The target is a glutathione S-transferase domain protein from Intrasporangiaceae.

Target sequence: MIHHVTAPETWAKAVEDDTFTESTLGRSLEDEGFIHCCEEDQLGFVLTNFYAGVDHDLVLLTIDPALLTAPLVREVGNPETGEQFPHIYGALNPSAVVATELLHPPHTGQGNVGSR

Starting binder sequence: NAGGEETPAQRERRRRHLSEVAFYRKLVDNIARQNAGSRRVRELVREHEALVREFRALDGRAHARPRDADALLAEIEAVVRAIFDVAEEIARQ

Predicted starting complex, target first:
């Protein structure tokens, strides 16, 4: 399973529209070229480094890659370490989201659902 | 097409640069949220944004005219390094 973090209202609209086109918080798929995702064991890093400054609720999307309609590419996402991240090259079909979890601030990666 | 076809190597390199720039932009966005009151952070964020615009212009030229992409590579890589360096300076604030 791979994961994506977004705003609850963005996800609600995507369910209504039957398509999700936000790449990362506040930036569109069109502008970025892909949707940023992570593996389960990368979620703590993502929350700490990219979402710790967010002072409102977020929603964690759990995505089944087998259900994606757009291509999934695992490629270097952290240039400092060479660590690869999953990127969705196209709109995310909401039907590929198999679970959601509401996340409350502070977003620190503490309580990370990681490998365990 | 005046610029030819993008080779597999050019396509892979372009994806890597796009991914790297996107990573630093996310990092900077988050640090800026946490340091909104800092004049130094605001100054560095403006510099970072100018570098991202420069990267997008070079990347757009290379993508539109793949024959020119190898000639632009040194400039693109220099801007990506500058984007990284400014992002790291922001992180040190």
């Amino acid at each position: 399973m791979i994961h994506h973090v977004t705003a609850p209202e963005t996800w609600a609209k995507a369910v209504e529209d039957d398509t999700f086109t936000e790449s990362t918080l506040g930036r569109s798929l069109e502008d970025e070229g892909f949707i940023h995702c992570c593996e389960e064991d990368q979620l703590g890093f993502v929350l700490t480094n990219f979402y710790a400054g967010v002072d409102h609720d977020l929603v964690l999307l759990t995505i089944d890659p087998a259900l994606l309609t757009a291509p999934l590419v695992r490629e270097v996402g952290n240039p400092e370490t060479g660590e690869q991240f999953p990127h969705i090259y196209g709109a995310l079909n909401p039907s590929a989201v198999v679970a959601t979890e509401l996340l409350h601030p502070p977003h620190t990666g503490q309580g990370n659902v990681g490998s365990r | 097409n005046a610029g030819g076809e993008e080779t597999p190597a050019q396509r892979e390199r372009r994806r890597r640069h796009l991914s790297e720039v996107a990573f630093y932009r996310k990092l900077v966005d988050n640090i800026a949220r946490q340091n909104a009151g800092s004049r130094r952070v605001r100054e560095l964020v403006r510099e970072h944004e100018a570098l991202v615009r420069e990267f997008r212009a070079l990347d757009g030229r290379a993508h539109a005219r793949p024959r020119d992409a190898d000639a632009l590579l040194a400039e693109i890589e220099a801007v990506v390094r500058a984007i990284f360096d400014v992002a790291e300076e922001i992180a040190r604030q």

All structures and binding effects described here are computed predictions, not measurements.

Problem: What does R56N, in the binder's second helix, do?

Solution: Predicted affinity stays about the same. Binder Arg56 forms a salt bridge with target Glu32, whereas the shorter, neutral asparagine only grazes target Arg27. The bridge seems dispensable in this setting, and the starting sequence remains the working design.

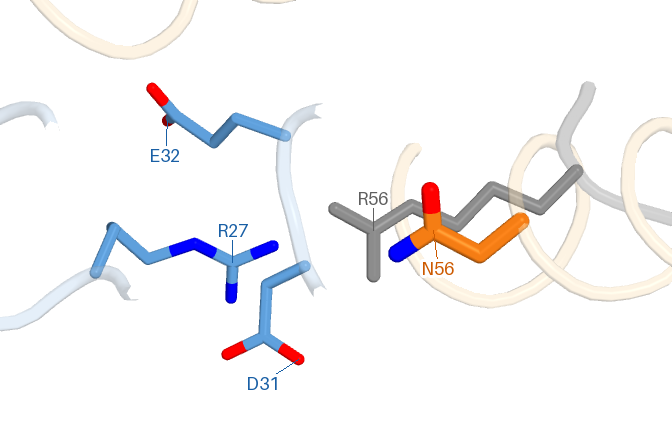
R56N is shown near target Arg27, Asp31 and Glu32, with the old side chain gray, the new one orange and target residues blue. Dashes in these pictures mark polar contacts in a single prediction; only those that persist from model to model count as bonds in the text.

Problem: How does the binder fare with Y24I/R33N in its first helix?

Solution: No real change in affinity is expected, and neither swap is kept. Isoleucine rests against target Pro79 as the tyrosine does. Asn33 gives up arginine's hydrogen bond to the backbone of target Phe50 and its packing against target Gly53 and Val54. The contacts do not explain why these losses cost so little.

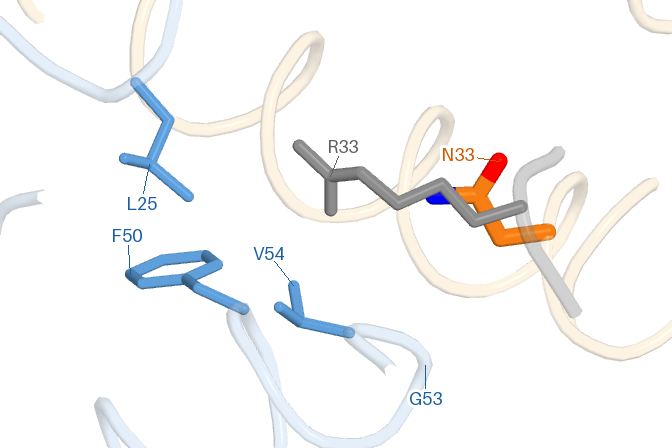
R33N is shown with target Leu25, Phe50, Gly53 and Val54.

Problem: What follows from K26Q, also in the first helix?

Solution: This swap is expected to enhance affinity greatly, and it enters the working design. Like lysine, Gln26 lies against target Thr24, His36 and Phe50 and hydrogen-bonds to His36, but it also bonds to Thr24. A neutral amide that both donates and accepts hydrogen bonds probably suits this partly aromatic site better than a charged amine.

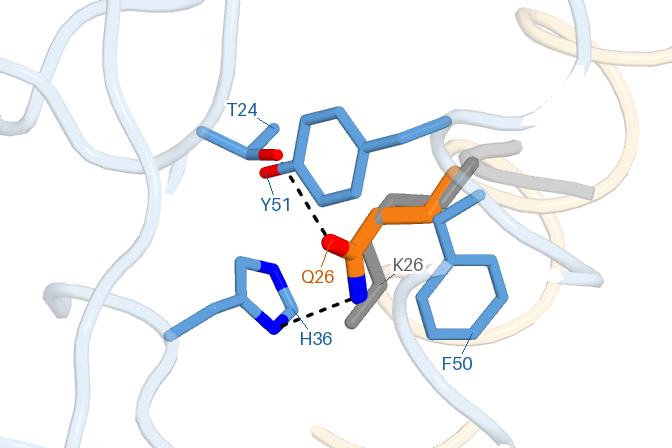
K26Q is shown among target Thr24, His36, Phe50 and Tyr51.

Problem: What happens when S19L puts a hydrophobic side chain on the first helix?

Solution: Modelled affinity holds roughly level, so serine stays. Leucine trades serine's hydrogen bond to the backbone of target Val76 for packing against target Phe34 and Glu75. Elsewhere, salt bridges form to target Asp31 and Arg27, while binder Gln26 loses its bond to target Thr24. The gains and losses may cancel.

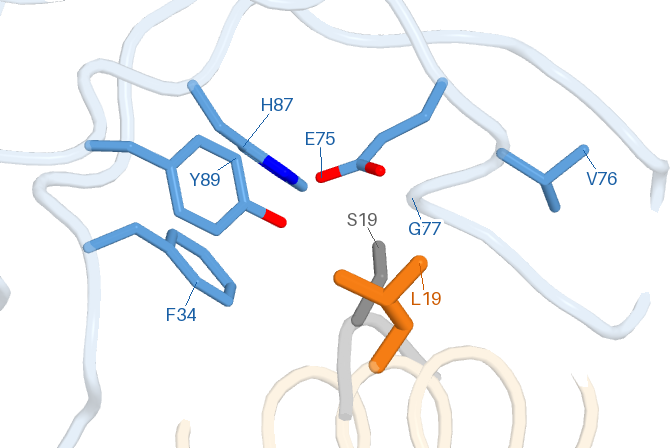
S19L is shown with target Phe34, Glu75, Val76 and their neighbors.

Problem: What about S19T/H48A, spanning the first and second helices?

Solution: The pair is expected to reduce affinity and is set aside. Thr19 keeps the backbone bond to target Val76 and adds packing with target Phe34, Glu75 and His87. However, binder Phe23 loses contact with target Gly77, and binder Gln26 loses its bond to target Thr24. Binder position 48 has no lasting target contact in either form, but the effect cannot be assigned to one swap.

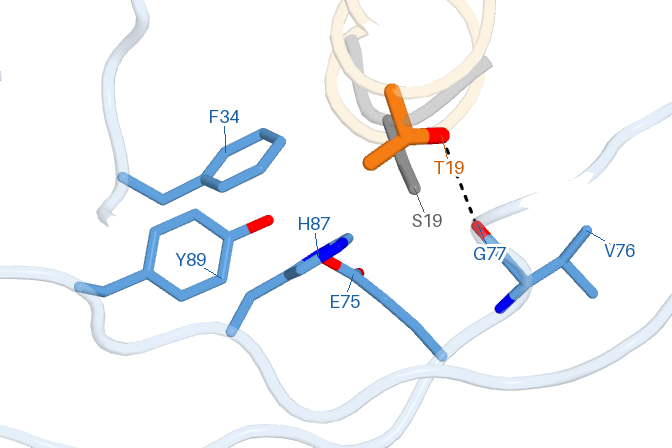
S19T is shown beside target Phe34, Glu75, Val76 and His87.

Problem: How does E88W, in the third helix, affect the design?

Solution: Reduced affinity is expected, so the working design keeps Glu88. That glutamate sits near the similarly charged target Glu80. Tryptophan removes the potential repulsion but only brushes Glu80, perhaps leaving its large ring with little to bury against. New salt bridges from binder Glu49 and Arg56 apparently do not compensate.

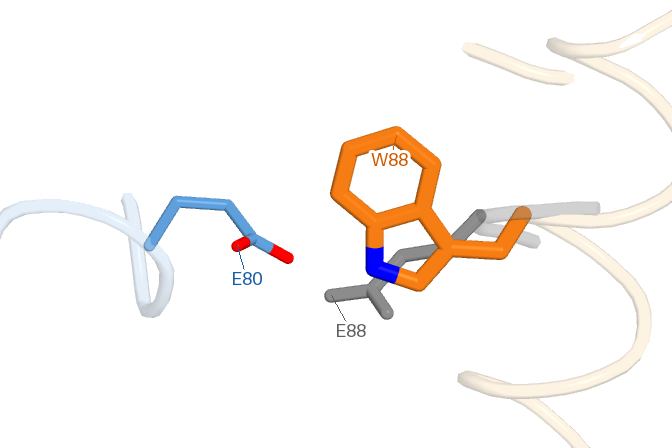
E88W is shown with target Glu80.

Problem: What does a longer polar side chain do in the first helix, with S19Q?

Solution: It is expected to reduce affinity and is not adopted. Gln19 hydrogen-bonds to target Glu75, His87 and Tyr89 in place of serine's backbone bond to target Val76. As in the threonine design, binder Phe23 parts from target Gly77 and binder Gln26 stops bonding to target Thr24. Richer local contacts may come at the expense of fit along the helix.

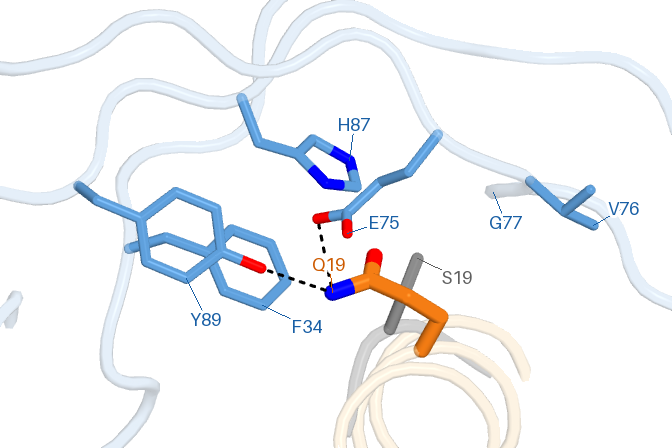
S19Q is shown among target Phe34, Glu75, Val76, His87 and Tyr89.

Problem: What is the effect of R56T in the second helix?

Solution: This design is expected to reduce affinity sharply, and Arg56 stays. In the working design, the arginine lies against target Asp31, bonds to its backbone and forms a salt bridge with target Glu32. Threonine keeps none of this, and binder Gln26 loses its bond to target Thr24. Since asparagine is tolerated in the starting binder, the cost may reflect arginine's added role here, or the poor fit of branched threonine in a helix.

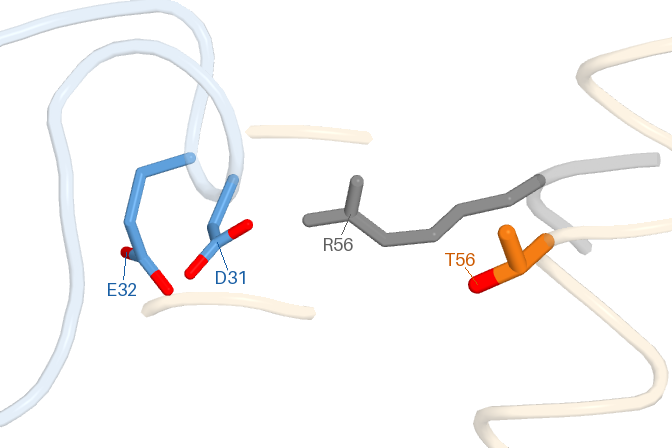
R56T is shown near target Asp31 and Glu32.

Problem: How does the first helix respond to R25N?

Solution: A large enhancement of affinity is expected, and the swap is carried forward. Binder Arg25 pairs with target Glu32 but also brings its positive charge close to target Arg27. Asparagine still touches Arg27 and hydrogen-bonds to Glu32, so relief of repulsion is a plausible reason. Binder Arg15 and Leu18 also gain packing, against target Val73 and Phe34 respectively, while binder Ser19 moves its bond from target Val76 to Glu75. The contact with target Gly77 and the bond to target Thr24 lapse here too, so those losses alone do not decide an outcome.

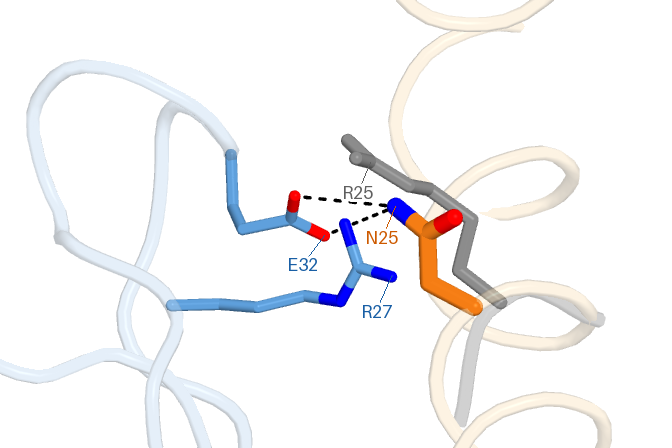
R25N is shown beside target Arg27 and Glu32.

Problem: What comes of reversing a third-helix charge with E88R?

Solution: Expected affinity is essentially unchanged, and so the swap is dropped. Arginine ends the like-charge pairing with target Glu80, but it does not settle into a salt bridge or any other target contact.

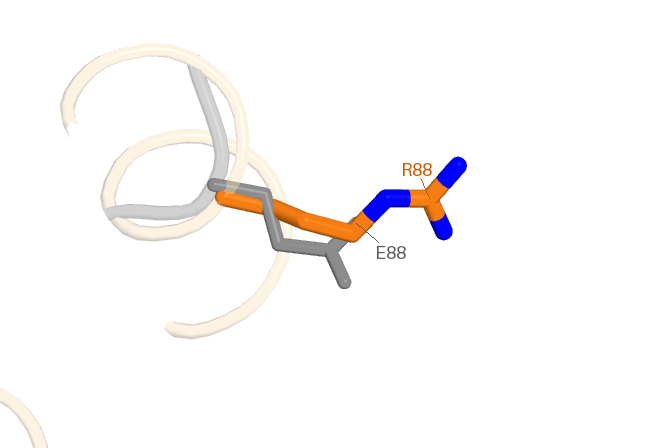
E88R is shown with no target residue close enough to draw.

Problem: What do A22G/F84R, in the first and third helices, do together?

Solution: They are expected to enhance affinity, and both join the working design. Gly22 gives up alanine's packing against target Phe34 and only skims target Glu32 and His36. Arg84 loses phenylalanine's faint contact with target Glu80. Meanwhile, binder Gln26 regains hydrogen bonds to target Thr24 and His36. Removing the methyl group a turn away might let it seat better, but neither swap is tested alone.

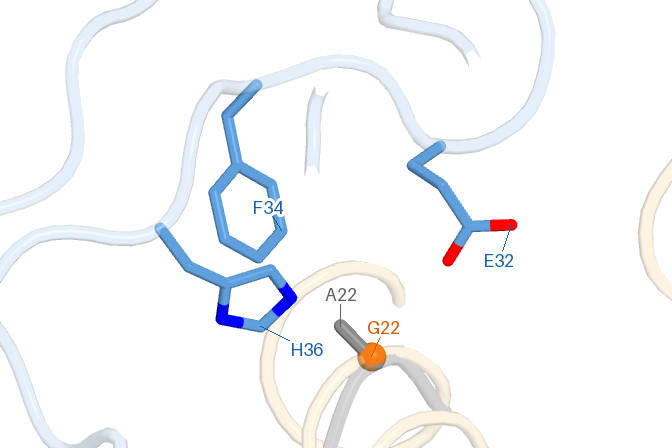
A22G is shown with target Glu32, Phe34 and His36.

Problem: What if E88G removes that third-helix side chain altogether?

Solution: The prediction is for similar affinity, and Glu88 is retained. Glycine takes away the negative charge near target Glu80 and makes no stable target contact. Together with the arginine result, this suggests that the repulsion matters little.

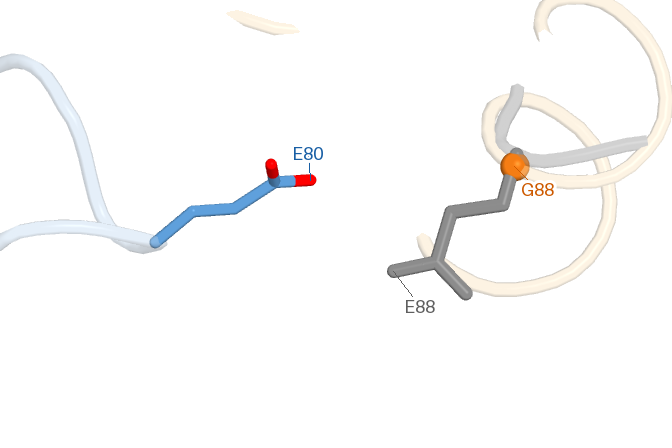
E88G is shown near target Glu80.

Problem: How does an aromatic ring fare in the first helix, with N25W?

Solution: The swap is expected to reduce affinity, so Asn25 remains. Tryptophan spreads over target Arg27, Asp31 and Glu32, but asparagine's hydrogen bond to Glu32 disappears, as does the salt bridge from binder Glu49 to target Arg27. This charged patch seems to prefer a small, neutral, polar partner to either a bulky ring or arginine.

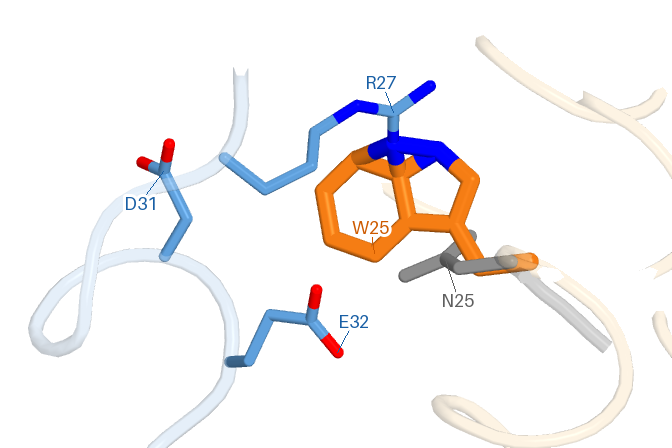
N25W is shown with target Arg27, Asp31 and Glu32.

Problem: What does A2E do in the binder's N-terminal loop?

Solution: It leaves predicted affinity about where it is and is not kept. Neither alanine nor glutamate engages the target consistently, so the added charge has no evident partner.

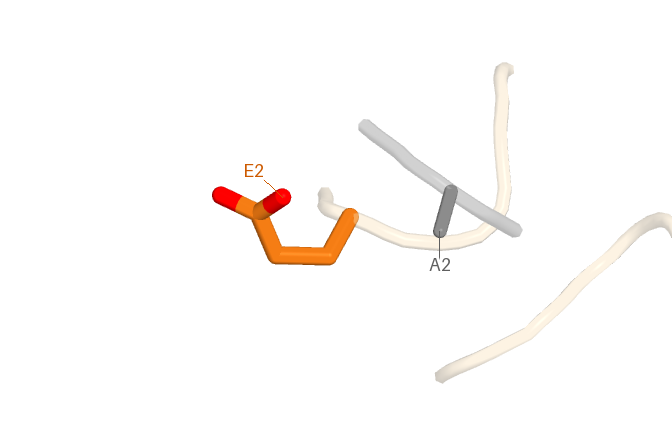
A2E is shown with the old binder laid onto the new pose and no target residue near enough to draw.

Problem: How does N1Q, in the same loop, compare?

Solution: Affinity is expected to be much the same, and the working design stands. Neither amide holds a contact with the target. Binder Phe23 picks up packing against target Gly77, without apparent benefit.

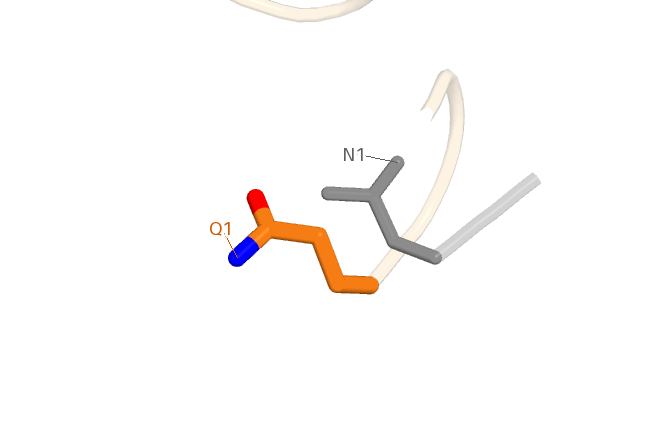
N1Q is shown with no target residue within drawing range.

Problem: What results from R15F in the first helix?

Solution: Computed affinity shows no clear shift, so arginine is kept. Binder Arg15 lies against target Val73, Glu75 and Tyr89 and forms a salt bridge with Glu75. Phenylalanine retains only the Tyr89 contact. Aromatic packing may make up the difference, or the bridge may contribute little.

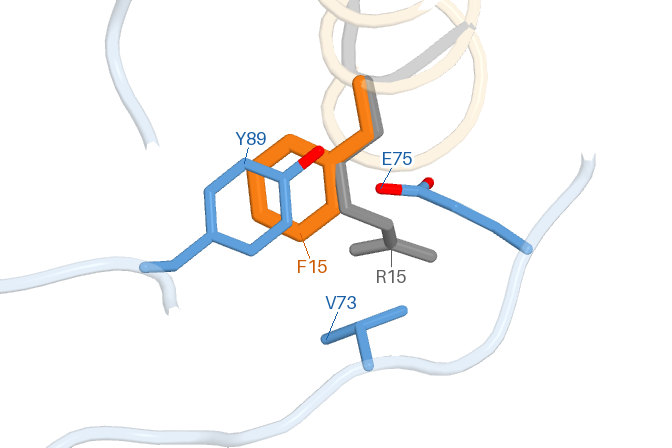
R15F is shown beside target Val73, Glu75 and Tyr89.

The best design of the series carries A22G/R25N/K26Q/F84R, which together are expected to enhance affinity greatly over the start. Its interface is predicted with confidence.

Final binder sequence: NAGGEETPAQRERRRRHLSEVGFYNQLVDNIARQNAGSRRVRELVREHEALVREFRALDGRAHARPRDADALLAEIEAVVRAIRDVAEEIARQ

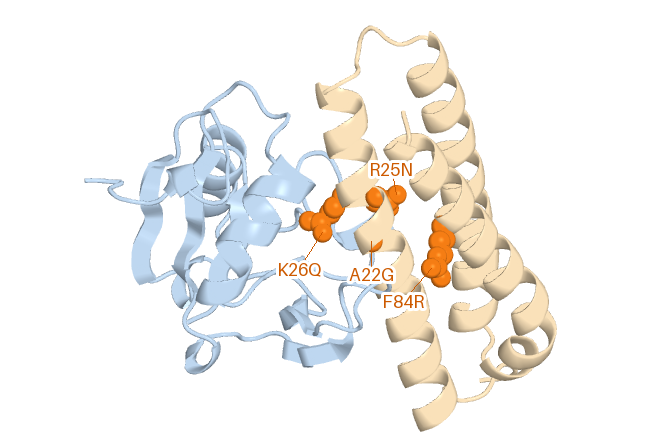
The whole final complex is shown with the target pale blue, the binder pale orange and the side chains that differ from the start as orange spheres.

The predictions favor a binder whose first helix carries most of the interface, with neutral amides at its center. Binder Gln26 bonds to target Thr24 and His36, and binder Asn25 bonds to target Glu32 without repelling Arg27. Binder Gly22 and Arg84 are favored as a pair.

Around this center, binder Phe23 and Tyr24 cover target Pro79, and binder Asn30 and Arg33 bond to the target backbone between Asn49 and Gly53. Binder Asp29 and Glu49 offer negative charges to target Arg27, while binder Arg56 pairs with target Asp31. Of these, positions 23, 29, 30 and 49 are untested, and 24 and 33 tolerate a joint swap. At binder position 19, nothing tried improves on the small, polar serine.

The predictions argue against lysine at binder position 26, arginine or tryptophan at 25, glutamine at 19, the S19T/H48A pair, threonine at 56 and tryptophan at 88. Overall, they favor well-placed hydrogen bonds and compatible charges at the center of the interface over added bulk.